The target is an FHA domain-containing protein from unclassified Gammaproteobacteria.

Target sequence: MNIFQQLATALKGLFIRQRPFTCINLVTLFDKERYTVDRSVPSVTIGRNETNTIVIPDDRISRLHCRIDYQEGIGLQITDYSKNGTWITDPELKSAIYLLNKSGWFQINQGYIFLGLPPAGGFNMTRIQFFCF

Starting nanobody, numbered sequentially along the chain: QVQLQESGGGLVQAGGSLRLSCAASGSISSLVYTGWYRQAPGKQRELLASIYRSGSTYYADSVKDRFTISRDNAKNTVYLQINSLKPEDTAVYYCNSSTVNSSGIVDHYWGQGTQVTVSS

The predicted pose of the binder on its target:
Amino acid sequence: MNIFQQLATALKGLFIRQRPFTCINLVTLFDKERYTVDRSVPSVTIGRNETNTIVIPDDRISRLHCRIDYQEGIGLQITDYSKNGTWITDPELKSAIYLLNKSGWFQINQGYIFLGLPPAGGFNMTRIQFFCF
Amino acid sequence: QVQLQESGGGLVQAGGSLRLSCAASGSISSLVYTGWYRQAPGKQRELLASIYRSGSTYYADSVKDRFTISRDNAKNTVYLQINSLKPEDTAVYYCNSSTVNSSGIVDHYWGQGTQVTVSS
């Protein structure tokens, strides 16, 4: 069982974190732009199309690839709408959860989101770092 | 557990072709992705081609017209056909695969690599 399964299964076991998240910071690694998802801006979309909140111009990323939602007290939710899927990892890239046309809830306070490609090192165009506070 | 074994590398003259194979064994029913990568001495590993469970494929611009990725589901093998080879294609070629269980948990696997050497 990887760290994300342990976190998802033992949702109450993640109470090692003593306070719930109040915001999620996202960094697109190819251009280092920063975005915040919080109570005032509770949802962002990510994709190749210019109408998304976060635009990543890569053919492996769908026009509307995924949406990140913040829910106070619970954590981040990621919903995938893509052709090739989304991988969510811990910060040390030891474990991942794959989403294809489904949602996942995550209690981990930092990690990476890989759009359209799995973690394999060296490729920043499809990688987003997240931090939850 | 999944094991990946690359084969099909070797020494070939410029302009030649090889077909690399990535054979998967073990608990393979949940494979969702296989990618071919290469690494030349002193360089970073680069992604060349990808194939998804859906059959979708993608290629790096540097190889788009010369390389073709394909899959034989009966043999659990992903192939990389590499044509019009140049000395610059000399590298160790690796496959990487991802599996997903029913809970969405991903495991990643690398093969040991197969050497491709292109001479003039």
């Amino acid at each position: 069982m990887n760290i994300f399964q342990q976190l998802a299964t033992a949702l109450k076991g993640l109470f090692i974190r003593q306070r719930p998240f109040t915001c999620i910071n996202l960094v697109t690694l190819f251009d280092k732009e920063r975005y915040t998802v919080d109570r005032s801006v509770p949802s962002v979309t990510i994709g190749r199309n210019e109408t998304n909140t976060i635009v990543i111009p890569d053919d492996r990323i769908s026009r509307l690839h995924c949406r990140i939602d913040y829910q106070e007290g619970i954590g981040l939710q990621i919903t995938d709408y893509s052709k090739n899927g989304t991988w969510i990892t811990d910060p040390e890239l030891k474990s991942a959860i794959y989403l294809l046309n489904k949602s996942g809830w995550f209690q981990i306070n930092q990690g990476y989101i890989f759009l359209g490609l799995p973690p394999a090192g060296g490729f920043n165009m499809t990688r987003i770092q997240f931090f939850c506070f | 557990q999944v094991q990946l074994q690359e084969s099909g590398g070797g020494l070939v003259q410029a302009g030649g072709s090889l077909r690399l194979s990535c054979a998967a064994s073990g608990s393979i029913s949940s494979l969702v992705y296989t990618g071919w990568y290469r690494q030349a001495p002193g360089k970073q590993r680069e992604l060349l081609a990808s194939i998804y469970r859906s059959g979708s494929t993608y290629y790096a611009d540097s190889v788009k017209d010369r390389f073709t990725i394909s899959r034989d589901n009966a043999k659990n093998t992903v192939y990389l056909q590499i044509n019009s080879l140049k000395p610059e294609d000399t590298a160790v070629y690796y496959c990487n695969s991802s599996t997903v269980n029913s809970s969405g948990i991903v495991d990643h696997y690398w093969g040991q690599g197969t050497q491709v050497t292109v001479s003039s």

All structures and binding effects here are judgments from a predictive model, not measurements.

The first variant makes the swap S98A in the binder's CDR3, and predicted affinity is far lower than for the starting design. S98 only grazes target W87 and P118, yet with alanine the complex cannot be modelled with confidence. Such light contacts do not explain so large a loss. The starting design remains the incumbent.

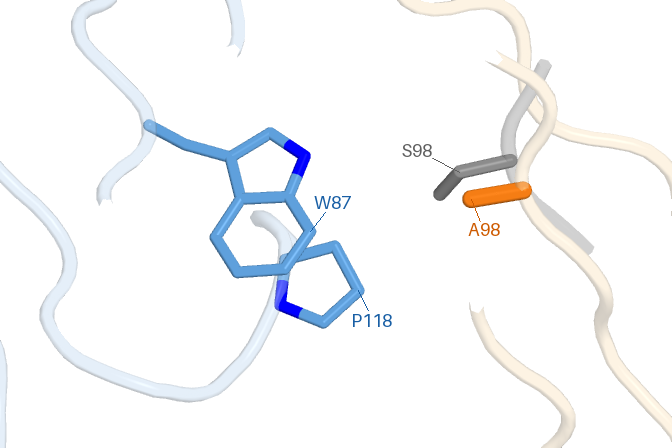
S98A beside target W87 and P118, with the old side chain in gray, the new one in orange and target residues in blue. Here and below, any dashes link polar atoms that lie close in one sampled model; the discussion ignores those that don't recur across predictions.

S50D/Y52M, both in CDR2, underperforms badly in silico. Binder S50 brushes target L117, while Y52 lies against target N84 and G116 and hydrogen-bonds to the G116 backbone. The variant has no reliable pose. Methionine cannot replace a tyrosine hydroxyl, and aspartate brings a charge near a leucine, so either swap could be responsible.

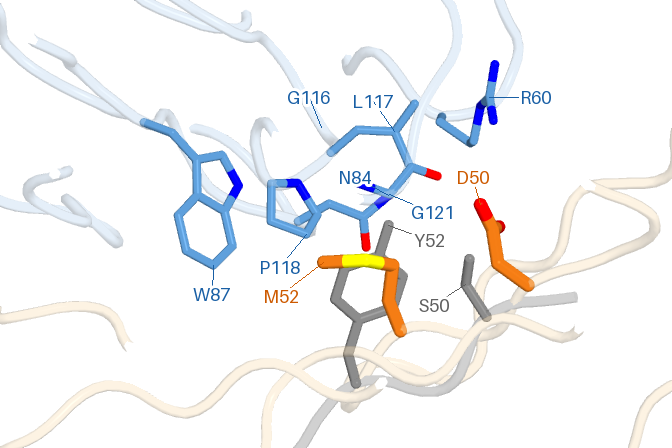
S50D/Y52M among target residues including N84, G116 and L117.

S98R/S103R in CDR3 is predicted to impair binding severely. Binder S98 sits at the edge of target W87 and P118, whereas S103 has no consistent partner. Crowding by arginine at 98 is a plausible reason that no dependable pose emerges, but the two swaps are not separated.

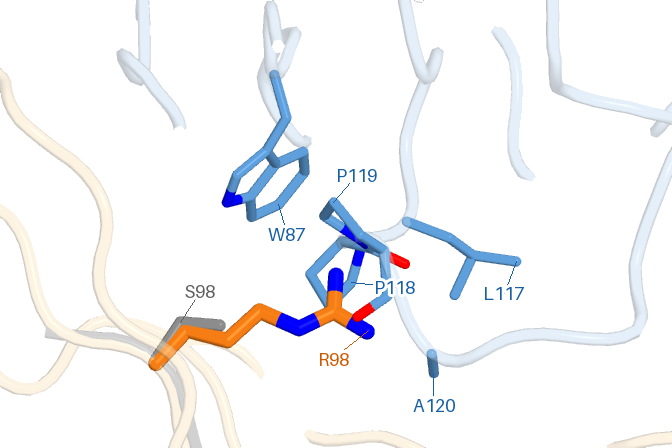
S98R laid onto the incumbent's pose, near target W87, P118 and P119.

With V106L in CDR3, predicted affinity is lower. Binder V106 nestles among target W87, A96, I97 and Y98, and its backbone hydrogen-bonds to that of A96. Leucine is also hydrophobic, but leaves the binding mode uncertain. Its longer side chain probably fits poorly where the two backbones come so close.

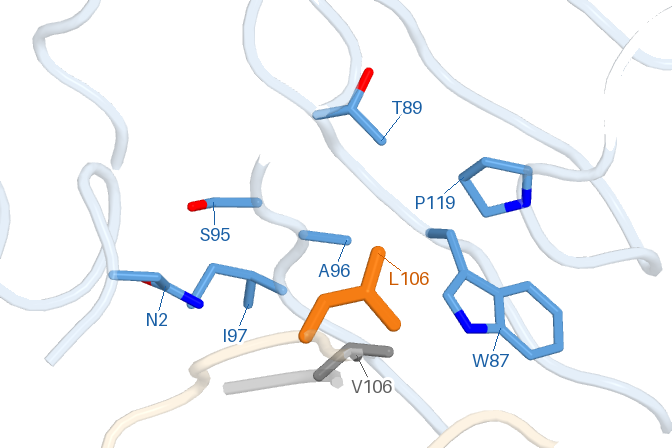
V106L overlaid on the incumbent's pose, with target W87, A96 and I97 among its neighbours.

Y52I in CDR2 underperforms the incumbent by a wide margin in silico. The swap removes the ring that rests on target N84 and G116, along with the hydroxyl available to the G116 backbone, and the binder is no longer placed convincingly. This isolated change suggests that hydrophobic bulk alone cannot stand in for tyrosine here.

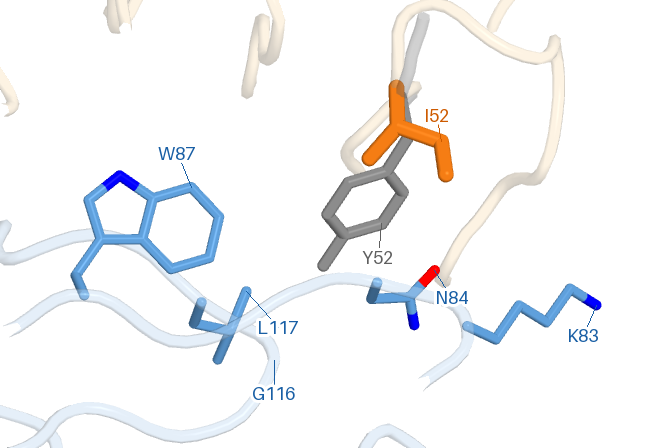
Y52I superimposed on the incumbent's pose, near target N84, G116 and L117.

For Y33M in CDR1, predicted affinity is much lower. Binder Y33 lies against target L117 and P118, and the methionine variant yields no trustworthy complex. Aromatic rings stack well on proline, and a flexible side chain probably cannot supply the same flat surface.

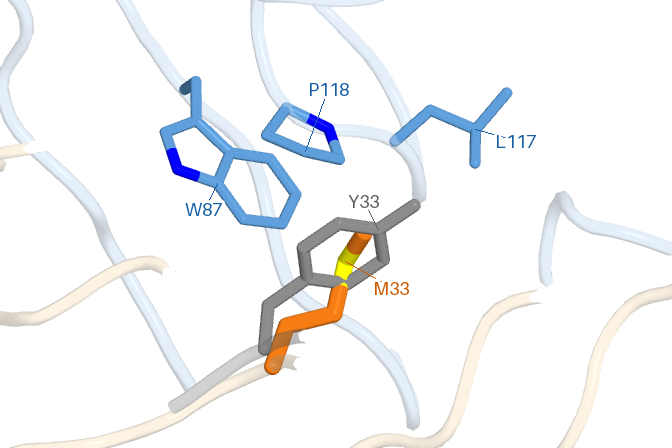
Y33M with target W87, L117 and P118.

N96M, at the base of CDR3, is predicted to improve binding. The binder's asparagine only skims target P118 and A120, whereas methionine packs against A120. A longer, nonpolar side chain appears better matched to this proline- and alanine-rich loop. The variant becomes the incumbent.

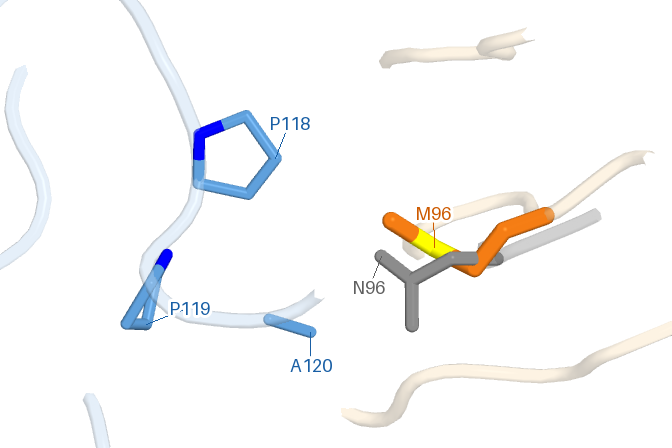
N96M beside target P118, P119 and A120.

Y33L/G104I, made on the M96 design, sharply underperforms in silico and gives no reliable pose. Y33L takes away the binder's ring from target L117 and P118. G104, in CDR3, forms a backbone-to-backbone hydrogen bond with target Y98, and isoleucine may disfavor the conformation this requires. The loss cannot be assigned to either swap alone.

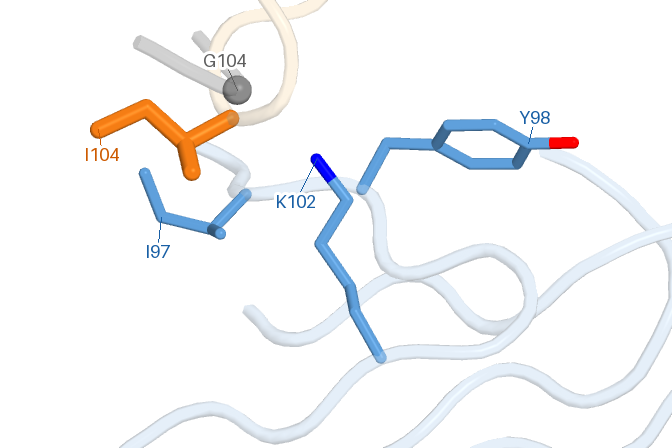
G104I laid onto the incumbent's pose, near target I97, Y98 and K102.

S98A returns, now alongside M96, and predicted affinity is lower than the incumbent's. This time a pose survives, but the serine's faint contact with target P118 disappears, and binder V32 no longer rests on target Y98. Position 98 of the binder may therefore influence how neighbouring loops sit. The incumbent keeps its serine.

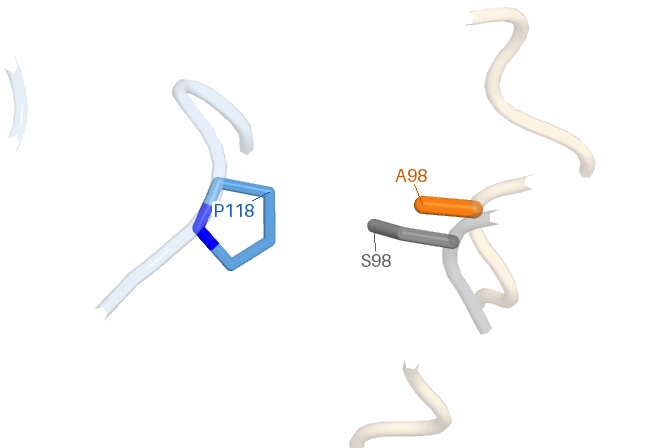
S98A next to target P118.

Y33A/S56N, spanning CDR1 and CDR2, is predicted to impair binding greatly. Alanine strips away the ring covering target L117 and P118, while asparagine replaces a serine that hydrogen-bonds to target K83. No credible pose remains. The result agrees with the earlier losses at binder position 33, although S56N may contribute.

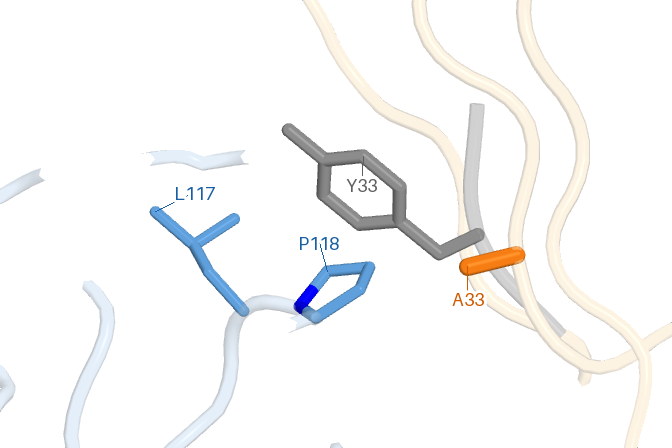
Y33A with target L117 and P118.

Y58A in CDR2 leaves predicted affinity essentially unchanged. Both tyrosine and alanine contact target R60, though the variant loses the hydrogen bond from binder S56 to target K83. Neither the ring nor that bond seems essential in this setting. The swap is not carried forward.

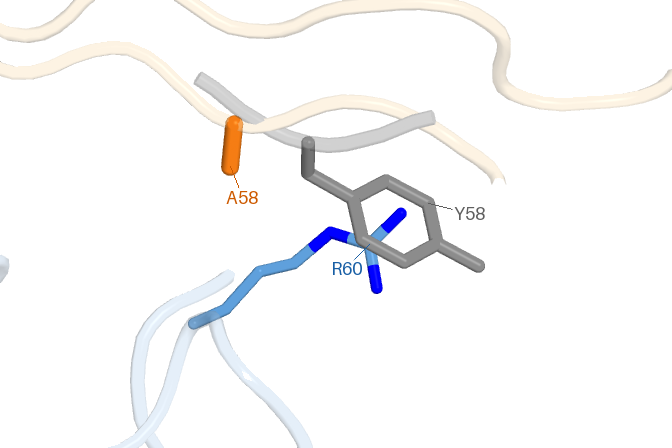
Y58A beside target R60.

Y58I/S98D outperforms the incumbent by a large margin in silico. Binder I58 keeps the contact with target R60 and also reaches L117, a natural partner for a branched hydrocarbon. D98 hydrogen-bonds to target W87, whose indole NH can donate to a carboxylate, whereas serine merely brushed P118.

The pose also shifts. Binder Y37 now meets target A120, S56 trades its hydrogen bond with target K83 for one with N84, and the binder's Y59 backbone bonds to target R60. Packing is lost between binder Y33 and target L117, and between binder Y52 and target G116. The gain could come from either swap or from the resettling they produce together, and both enter the new incumbent.

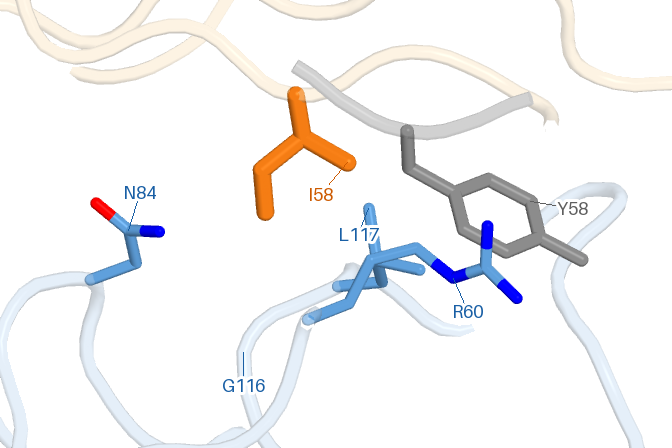
Y58I with target R60, N84, G116 and L117.

With D98A/V106A/H108F, all in CDR3, predicted affinity is higher again. Binder H108 rested only on target P119, whereas F108 spreads across W87, A96, P118 and P119, a nonpolar patch well suited to a phenyl ring. A106 gives up target I97 and Y98 but retains W87, A96 and the backbone bond to A96. A98 packs against target W87 in place of the aspartate's hydrogen bond, and binder S56 gains contact with target K83.

The smaller side chains may leave room for phenylalanine, though no swap is isolated. Alanine at 98 was unfavorable twice before, so either its effect depends on its surroundings or the other swaps outweigh its cost. All three are carried forward.

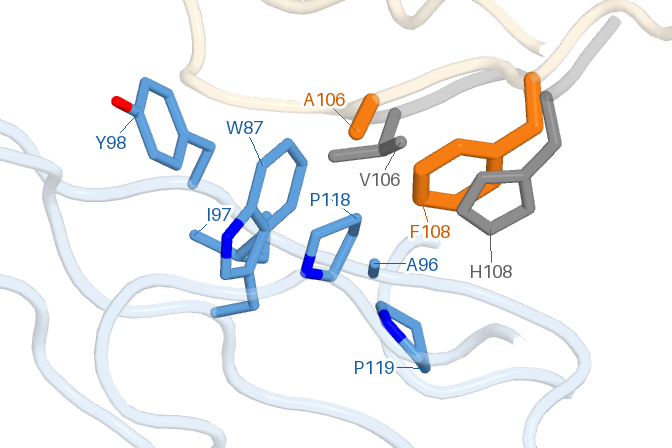
V106A/H108F among target W87, A96, I97, Y98, P118 and P119.

Y59W in CDR2 performs on a par with the incumbent in silico. Either residue hydrogen-bonds to target R60 through its backbone, which likely explains why the choice of ring matters little. Tyrosine stays.

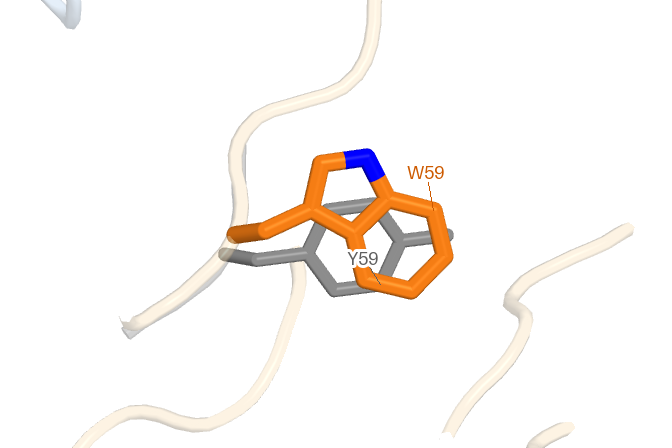
Y59W, with no target residue near enough to be drawn.

S50I/A106L/F108Y is predicted to impair binding heavily, and the complex becomes uncertain. Isoleucine adds bulk where binder S50 just reaches target L117. Leucine enlarges position 106 against target W87 and A96, and tyrosine adds a hydroxyl to the nonpolar patch under binder F108. Overcrowding would fit the earlier V106L result, but any of the three swaps may contribute. The incumbent stands.

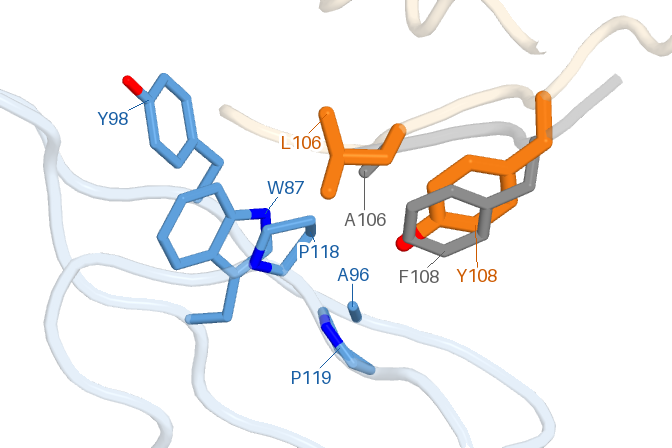
A106L/F108Y near target W87, A96, Y98, P118 and P119.

The best design overall carries Y58I/N96M/S98A/V106A/H108F relative to the start, with far higher predicted affinity and a confidently modelled interface.

Final sequence: QVQLQESGGGLVQAGGSLRLSCAASGSISSLVYTGWYRQAPGKQRELLASIYRSGSTIYADSVKDRFTISRDNAKNTVYLQINSLKPEDTAVYYCMSATVNSSGIADFYWGQGTQVTVSS

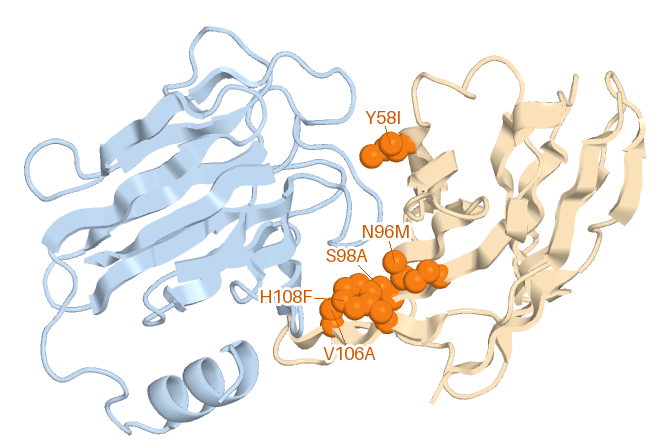
The whole final complex, with the target in pale blue, the binder in pale orange and side chains that differ from the start as orange spheres.

The predictions favor a binder that covers target W87 and the loop from L117 to F123 with aromatic and nonpolar side chains. Binder Y33 and F108 both lie on W87 and P118, and I58 reaches L117. Framework residues Y37, L47, A60 and W110 extend the coverage, although none was varied. Methionine is preferred to asparagine at binder position 96, while the support for I58, A106 and F108 comes only from combined swaps.

Around this core, the modelled interface is held by hydrogen bonds. Binder G104 and A106 pair with the backbone of target Y98 and A96, and binder Y52 and S56 engage target G116 and N84, respectively. Target R60 is met by the binder's Y59 backbone and a salt bridge from D61.

The predictions favor keeping tyrosine at binder positions 33 and 52 and a small residue at 106, where leucine is best avoided. Larger residues at 50 and 104, arginine at 98 and tyrosine at 108 are suspect, though each appears only in combination. Positions 58 and 59 tolerate the swaps tried, whereas position 98 is sensitive and should be judged together with its neighbours.